Researcher: The target is rubrerythrin, with this sequence: MNIYRCTICGEASIAEKRPSDCPLCGAKKRYIKELEKVKGDDLFVVKKLSDESKKNLLLALNMETYNASFYKCASVNGDVETVKAVFKRLAKVAREHADIARKFLGLDPIILQEEECSLVSAENLQKAAVRCLEAVEFYKKAATEARESKISTFFKAMIDAEEEGGIVAKKMLNSGNQ

The starting design is a 65-residue minibinder: NSSNSAGGGGTPFERLKNAIRADLRKEVKEIFKAINASTDVDEMEQLWKLKQATIALIKEVKALQ

Folding the sequences together gives this model.
């Protein structure tokens, strides 16, 4: 048994092998390190945030909380239980992405808004695929604009996480899943 | 009073709370759009804080007895 730490969100996990992705924020294996190889408690401390990065972090925070609220609705209100379980995971991940953004900004803990969704799980999957695609495009642009190493790394990690979410949503739609 | 249940569900007080929360949810949506449209970082942060306060108010109204 080893202790691993995600260098994106700071979540620790206990596993026999390095996880393929962070169980909390979805960051890929390359961002997960053995705890003894990760130093410092300044994960979200950036000496000087540029106005470009502050803007993009606020946009990410706005987008991720909006998506988290939708995913939470879809986790409770749908007609396919396996799809609702996926939305529970997507909601948790989106909330964690928002929490990272607010920590970089030094803002208070997030209060999620109430949101609407469909009672038909397939419609929610279609909307999720679109939201994940839009998030990928946003994070690609934001990553090119970030001059701070920690901010650029966060935005790059989010590209991968949102691509995976989109793939999952599309796969469940195409399989006609139960 | 049977007219209360026929007119929209719930008591007059519950219907009022629902109407207030509906108006506040519209405000949250407008603030969301305003953040996305802004190019001023200080304005965006103020709008974000306003959005959070408005969401908190929705929850308080829901909890009123």
């Amino acid at each position: 048994m080893n202790i691993y730490r995600c260098t994106i969100c700071g979540e620790a996990s206990i596993a026999e092998k390095r996880p393929s992705d962070c169980p909390l924020c979805g960051a890929k294996k390359r961002y997960i390190k053995e705890l003894e190889k990760v130093k410092g408690d300044d994960l979200f401390v950036v000496k000087k945030l540029s106005d470009e990065s502050k803007k993009n972090l606020l946009l990410a925070l706005n987008m991720e909380t909006y998506n988290a609220s939708f995913y939470k609705c879809a986790s409770v209100n749908g007609d396919v239980e396996t799809v609702k379980a996926v939305f529970k995971r997507l909601a948790k991940v989106a909330r964690e992405h928002a929490d990272i953004a607010r920590k970089f900004l030094g803002l208070d803990p997030i209060i999620l808004q109430e949101e609407e969704c469909s009672l038909v799980s397939a419609e929610n999957l279609q909307k999720a695929a679109v939201r994940c695609l839009e998030a990928v495009e946003f994070y690609k642009k934001a990553a090119t604009e970030a001059r701070e190493s920690k901010i650029s790394t966060f935005f790059k990690a989010m590209i991968d996480a949102e691509e995976e979410g989109g793939i999952v949503a599309k796969k469940m739609l195409n399989s006609g899943n139960q | 009073n049977s007219s209360n249940s026929a007119g929209g569900g719930g008591t007059p007080f519950e219907r009022l709370k629902n109407a207030i929360r509906a108006d506040l949810r519209k405000e949250v949506k407008e603030i969301f759009k305003a953040i996305n449209a802004s190019t001023d970082v200080d304005e965006m942060e103020q709008l974000w804080k306003l959005k959070q306060a408005t969401i908190a108010l929705i929850k308080e109204v829901k909890a009123l007895q």

Where do they meet?

Modeller: Two binder helices lie against a helical stretch of the target, from D51 to Y66, and a loop region from L107 to E116. All structures and binding effects here are predicted by computation, not measured in a laboratory. Each design is compared with the reference, the best one so far, which is initially the starting design.

Researcher: Binder K51, in the second helix, hydrogen-bonds to target N62. What does K51E do?

Modeller: It is predicted to diminish binding. The glutamate only grazes N62, probably because it is shorter than lysine and cannot donate a hydrogen bond.

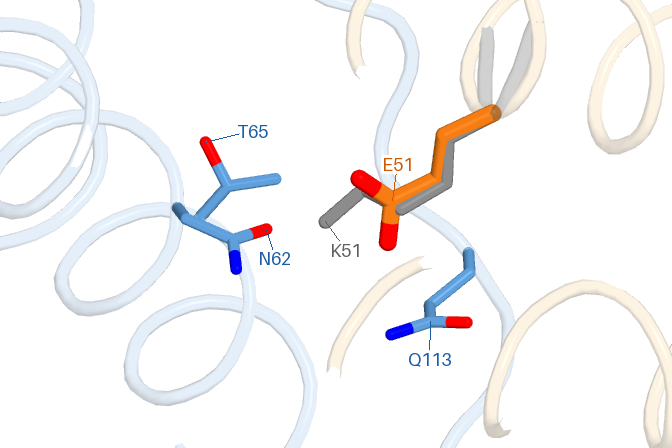
K51E near target N62, T65 and Q113, with the old side chain gray, the new one orange and target residues blue. Dashes in these pictures mark polar contacts in a single prediction; the text counts only contacts that most of the models share.

Researcher: W48, on the same binder helix, rests against target L61 and T65. What about W48F?

Modeller: The modelled interface improves, and this becomes the reference. F48 packs against target L61 and I110, while binder E45 gains contact with target L58 and binder K51 hydrogen-bonds to target T65. The smaller ring may fit this largely nonpolar patch more easily, letting its neighbours settle.

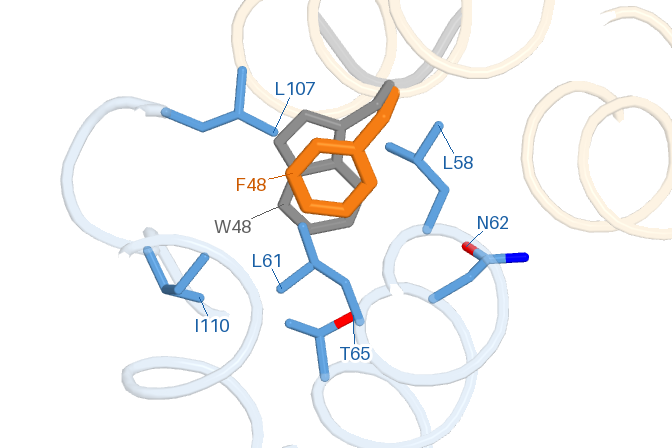
W48F among target L58, L61, N62, T65, L107 and I110.

Researcher: Binder R25, in the first helix, forms a salt bridge with target E114, and binder E45 lies against target L58 and L107. Suppose R25M and E45D come together?

Modeller: The pair is predicted to diminish binding sharply, and the binder has no reliable placement. Methionine cannot make the salt bridge and aspartate has less reach, but this design cannot separate their effects.

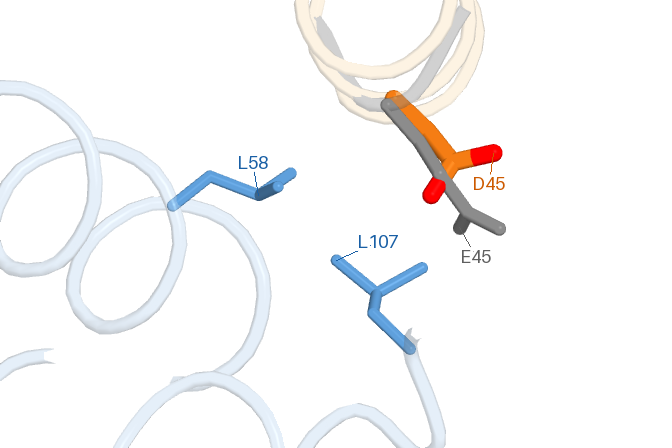
E45D beside target L58 and L107.

Researcher: In the first binder helix, I35 packs against target N62 and N36 hydrogen-bonds to it. How do I35Y and N36Y fare together?

Modeller: That design is a far poorer predicted binder, and how it would sit is uncertain. Adjacent bulky rings may crowd the target helix, though neither can be blamed individually.

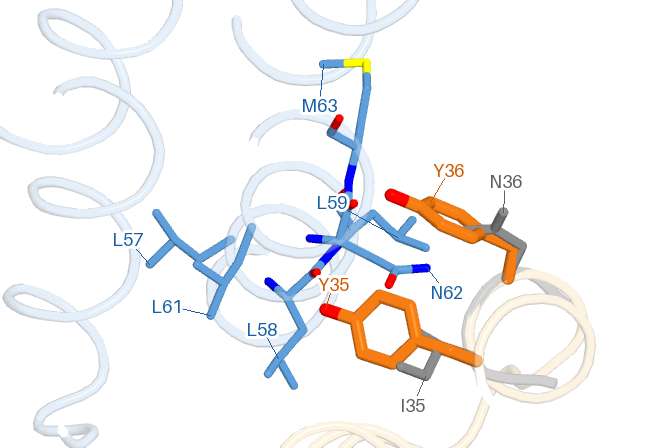
I35Y and N36Y laid onto the reference pose, near target L57, L58, L59, L61, N62 and M63.

Researcher: Binder I55, in the second helix, touches I111 and Q113 of the target loop. What happens with I55A?

Modeller: It is predicted to boost binding, so it joins W48F in the reference. Alanine keeps the Q113 contact. Elsewhere, binder K51 gains a hydrogen bond to Q113, and binder R25 and F48 pack against target E114 and T65, respectively. Alanine suits a helix, and removing the branched side chain probably lets this one nestle closer.

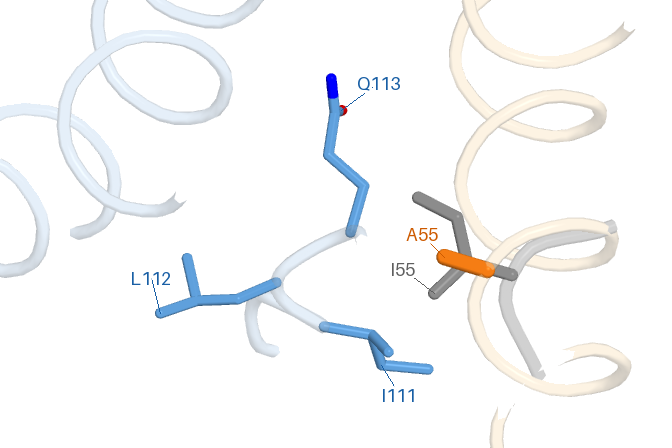
I55A facing target I111, L112 and Q113.

Researcher: S3 sits in the binder's N-terminal loop, with no persistent target contact. And S3L?

Modeller: The modelled interface deteriorates greatly. The leucine just brushes target E114 and E115. A greasy side chain offers those acidic residues little, but such faint contacts do not explain so large a loss.

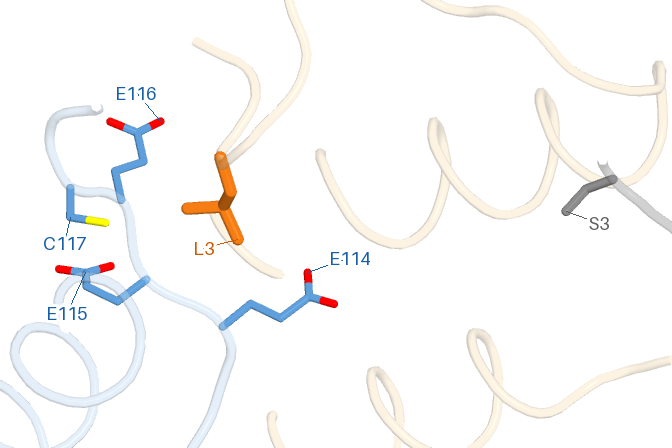
S3L near target E114, E115, E116 and C117, with the old binder laid onto the new pose.

Researcher: Binder V41, early in the second helix, packs against target D51, K54 and K55. What does V41P give?

Modeller: A much poorer predicted binder. Proline touches the same residues, and binder D42 and E45 even gain salt bridges to target K54, so the contacts do not account for it. Proline's rigid backbone may alter how the helix begins.

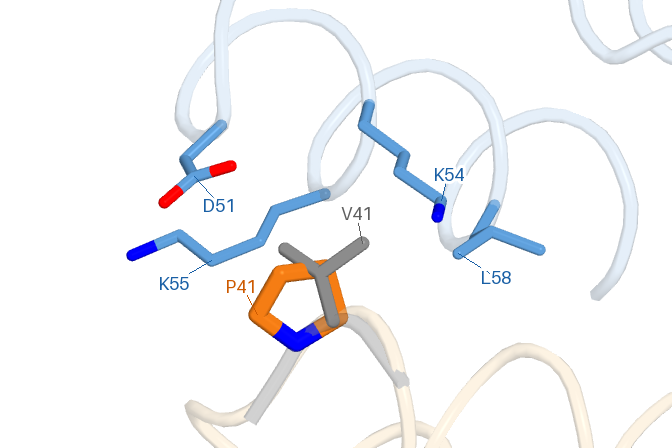
V41P against target D51, K54, K55 and L58.

Researcher: Binder F48 now lies on target L61 and T65. How about F48D?

Modeller: Predicted binding falls steeply, and no trustworthy pose emerges. Aspartate likely fails to cover the surface the ring did, and burying its charge beside leucine would be costly.

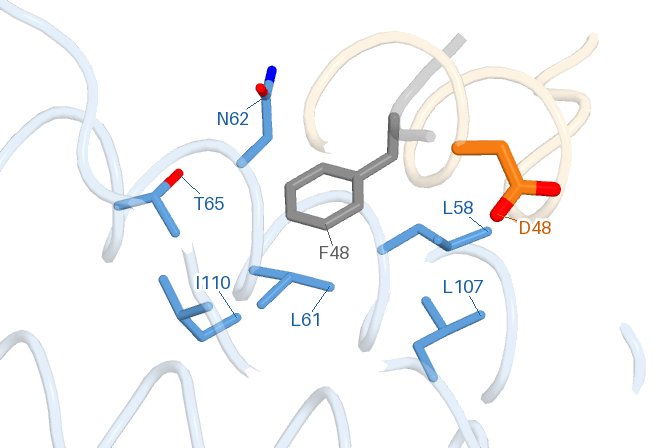
F48D laid onto the reference pose, among target L58, L61, N62, T65, L107 and I110.

Researcher: Take R25H with F48L. Binder R25 packs and pairs with target E114, and F48 still rests on target L61 and T65.

Modeller: The modelled interface deteriorates. H25 hydrogen-bonds to the E114 backbone and touches E114 and E115, but the salt bridge is gone. L48 contacts target L58 and L61, leaving T65. Binder E45 also loses target L107, and binder K51 its bond to Q113. The missing charge, the missing ring or both could be responsible.

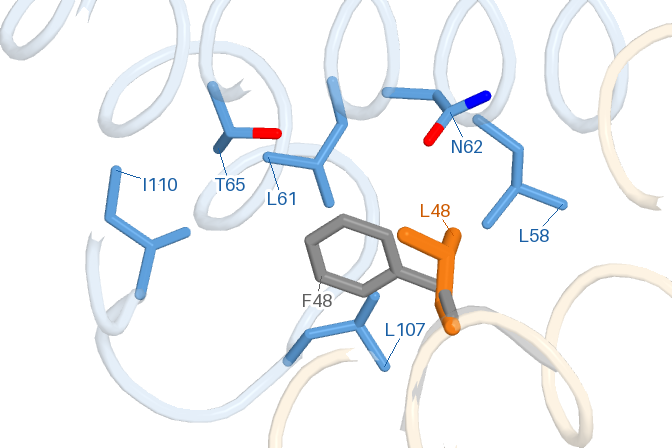
F48L among target L58, L61, N62, T65, L107 and I110.

Researcher: Binder F32, in the first helix, packs against target N62 and Y66 and has a backbone hydrogen bond to N62. What follows from F32N?

Modeller: It is predicted to diminish binding severely. Asparagine only skims target N62, Y66 and Q113, and binder F48 and K51 both lose their hold on target T65. A small polar group probably cannot replace the broad ring that braces this region.

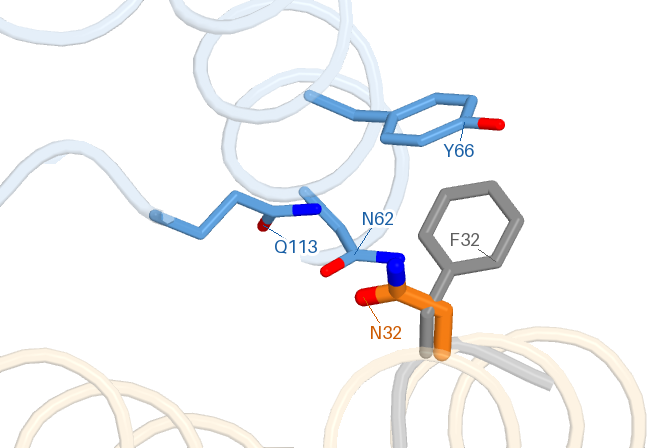
F32N near target N62, Y66 and Q113.

Researcher: And F32I, putting a nonpolar side chain in place of that ring on N62 and Y66?

Modeller: This too is a far poorer predicted binder. Isoleucine retains the backbone bond and the Y66 contact but no longer packs on N62, and binder K51 loses its bond to target Q113. Being hydrophobic seems insufficient here without the flat shape.

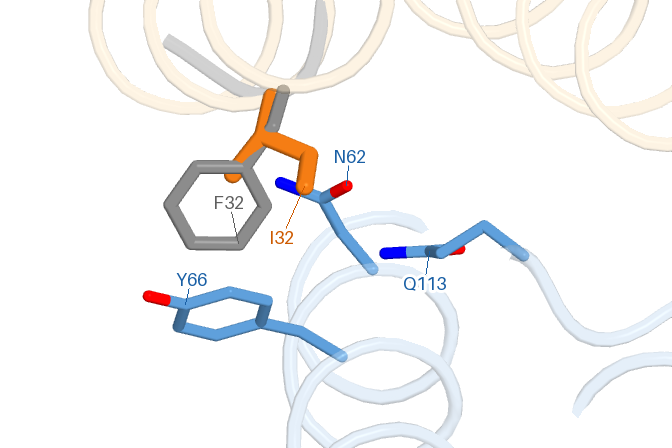
F32I near target N62, Y66 and Q113.

Researcher: Binder I35 also leans on target N62. What is the effect of I35E?

Modeller: The modelled interface deteriorates badly. Glutamate makes its own hydrogen bond to N62, but those from binder N36 and the F32 backbone disappear, as does the packing of F48 on target T65. The newcomer may compete for N62 and upset the arrangement around it.

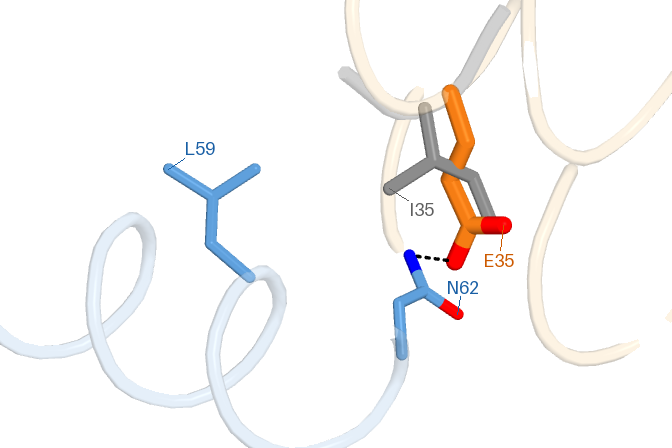
I35E beside target L59 and N62.

Researcher: Binder K59, late in the second helix, rests against target I111. What about K59P?

Modeller: A large drop in binding is predicted. Proline makes no lasting target contact, and the bond from binder K51 to target Q113 goes. Proline lacks both lysine's long carbon chain and a backbone NH, so it probably disturbs the helix as well as losing the packing.

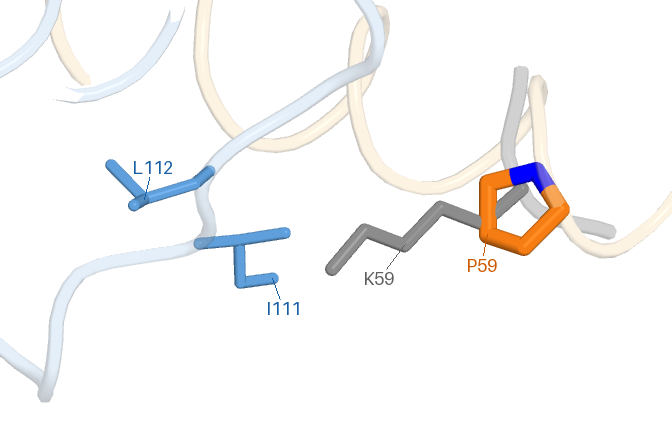
K59P near target I111 and L112.

Researcher: Back at binder F32, which covers target N62 and Y66, how does F32Y compare?

Modeller: It is a poorer predicted binder, though the loss is smaller than with asparagine or isoleucine. Tyrosine preserves the packing and the backbone bond, but binder K51 again loses target Q113. The ring appears to do the useful work, while the hydroxyl may nudge the fit.

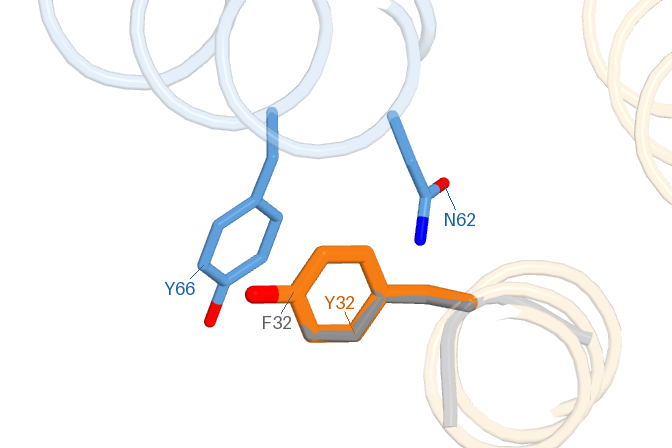
F32Y against target N62 and Y66.

Researcher: What about E45D alone, where the binder's glutamate lies along target L58 and L107?

Modeller: It is predicted to diminish binding greatly. Aspartate scarcely reaches either leucine, binder F48 loses target T65, and binder Q52 stops packing on target I111. The charge is unchanged, so glutamate's extra methylene probably supplies the packing and keeps the carboxylate further out. This substitution could suffice to explain the earlier loss with R25M, whose own effect remains unknown.

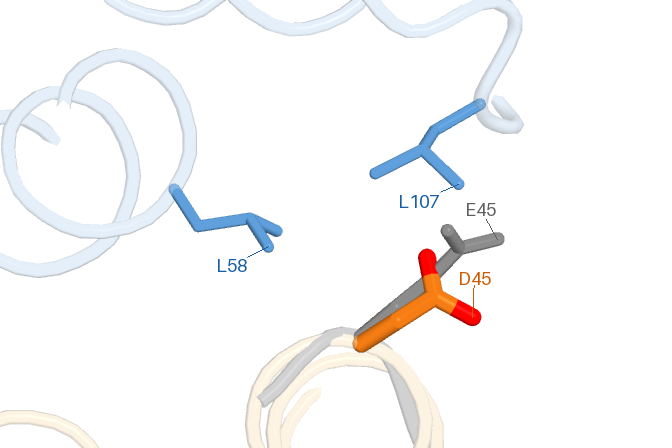
E45D beside target L58 and L107.

Researcher: Binder K29, in the first helix, hydrogen-bonds to target Y66, while T54, in the second, has no consistent target contact. How do K29R and T54I fare together?

Modeller: The design is a better predicted binder, and both substitutions enter the reference. R29 forms a salt bridge with target E115 in place of the Y66 bond, and I54 still stays off the target. Arginine suits that acidic loop, and isoleucine might steady the helix, but neither is isolated, so the gain belongs to the pair.

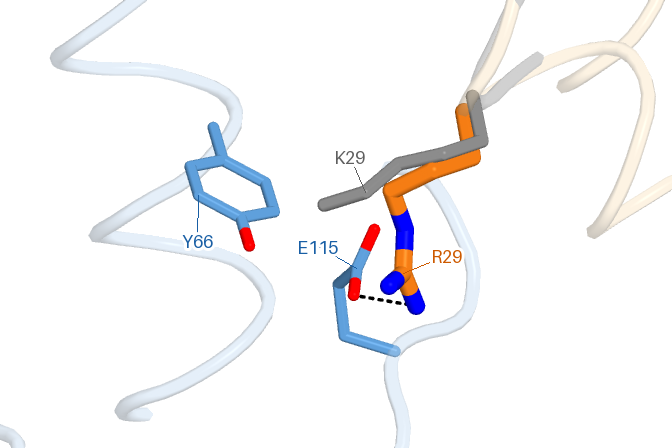
K29R near target Y66 and E115.

Researcher: Consider F32Y with V41W. Binder F32 sits on target N62 and Y66, and V41 on target D51, K54 and K55.

Modeller: The modelled interface deteriorates. Y32 keeps the same contacts, while W41 touches target K54, L58 and L105, leaving D51 and K55. Binder T39 gains a backbone hydrogen bond to K55, and binder F48 picks up L58 as E45 loses it. F32Y was already unfavorable against the previous reference, so the tryptophan's own effect is unclear.

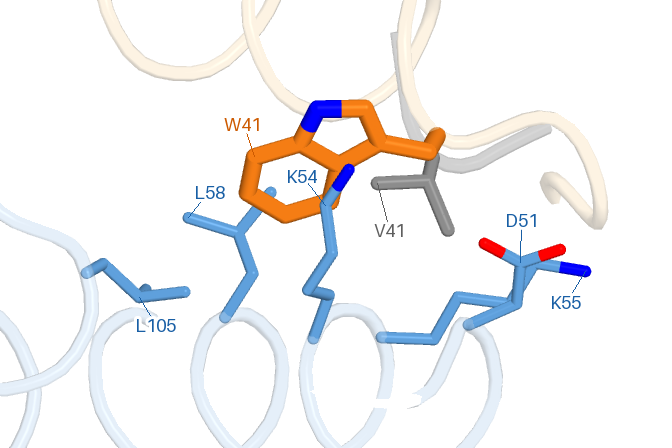
V41W among target D51, K54, K55, L58 and L105.

Researcher: Which design comes out best overall?

Modeller: The one carrying K29R, W48F, T54I and I55A. It is a far better predicted binder than the start, with a confidently modelled interface. Its sequence is: NSSNSAGGGGTPFERLKNAIRADLRKEVREIFKAINASTDVDEMEQLFKLKQAIAALIKEVKALQ

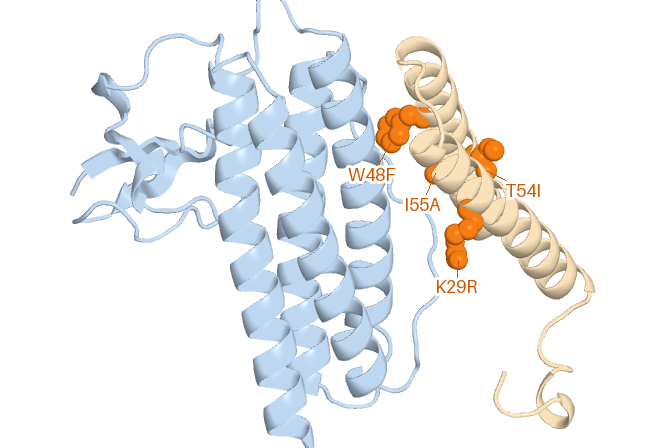
The final complex, with the target pale blue, the binder pale orange and side chains that differ from the start as orange spheres.

Researcher: So what does this target want from a binder?

Modeller: On the target helix, the predictions favor phenylalanine at binder position 32, over N62 and Y66, and at 48, over L61 and T65. Around N62 they favor keeping the nonpolar I35 and the hydrogen-bonding N36. Binder E45 needs its length to reach target L58 and L107, with V41 and M44 packing nearby.

Toward the target loop, they favor a small side chain at binder position 55 and a long hydrogen-bond donor at 51, reaching target T65 and Q113. Binder Q52 and K59 hold target I111. The acidic E114 and E115 are met by binder R21, R25 and R29, although no design isolates what those arginines add.

The predictions disfavor acidic residues at binder positions 35, 48 and 51, aspartate at 45, proline at 41 or 59, leucine at 3 and paired tyrosines at 35 and 36. They also caution against trading the existing fit for a new polar contact, since designs that gain hydrogen bonds or salt bridges can still be poorer predicted binders.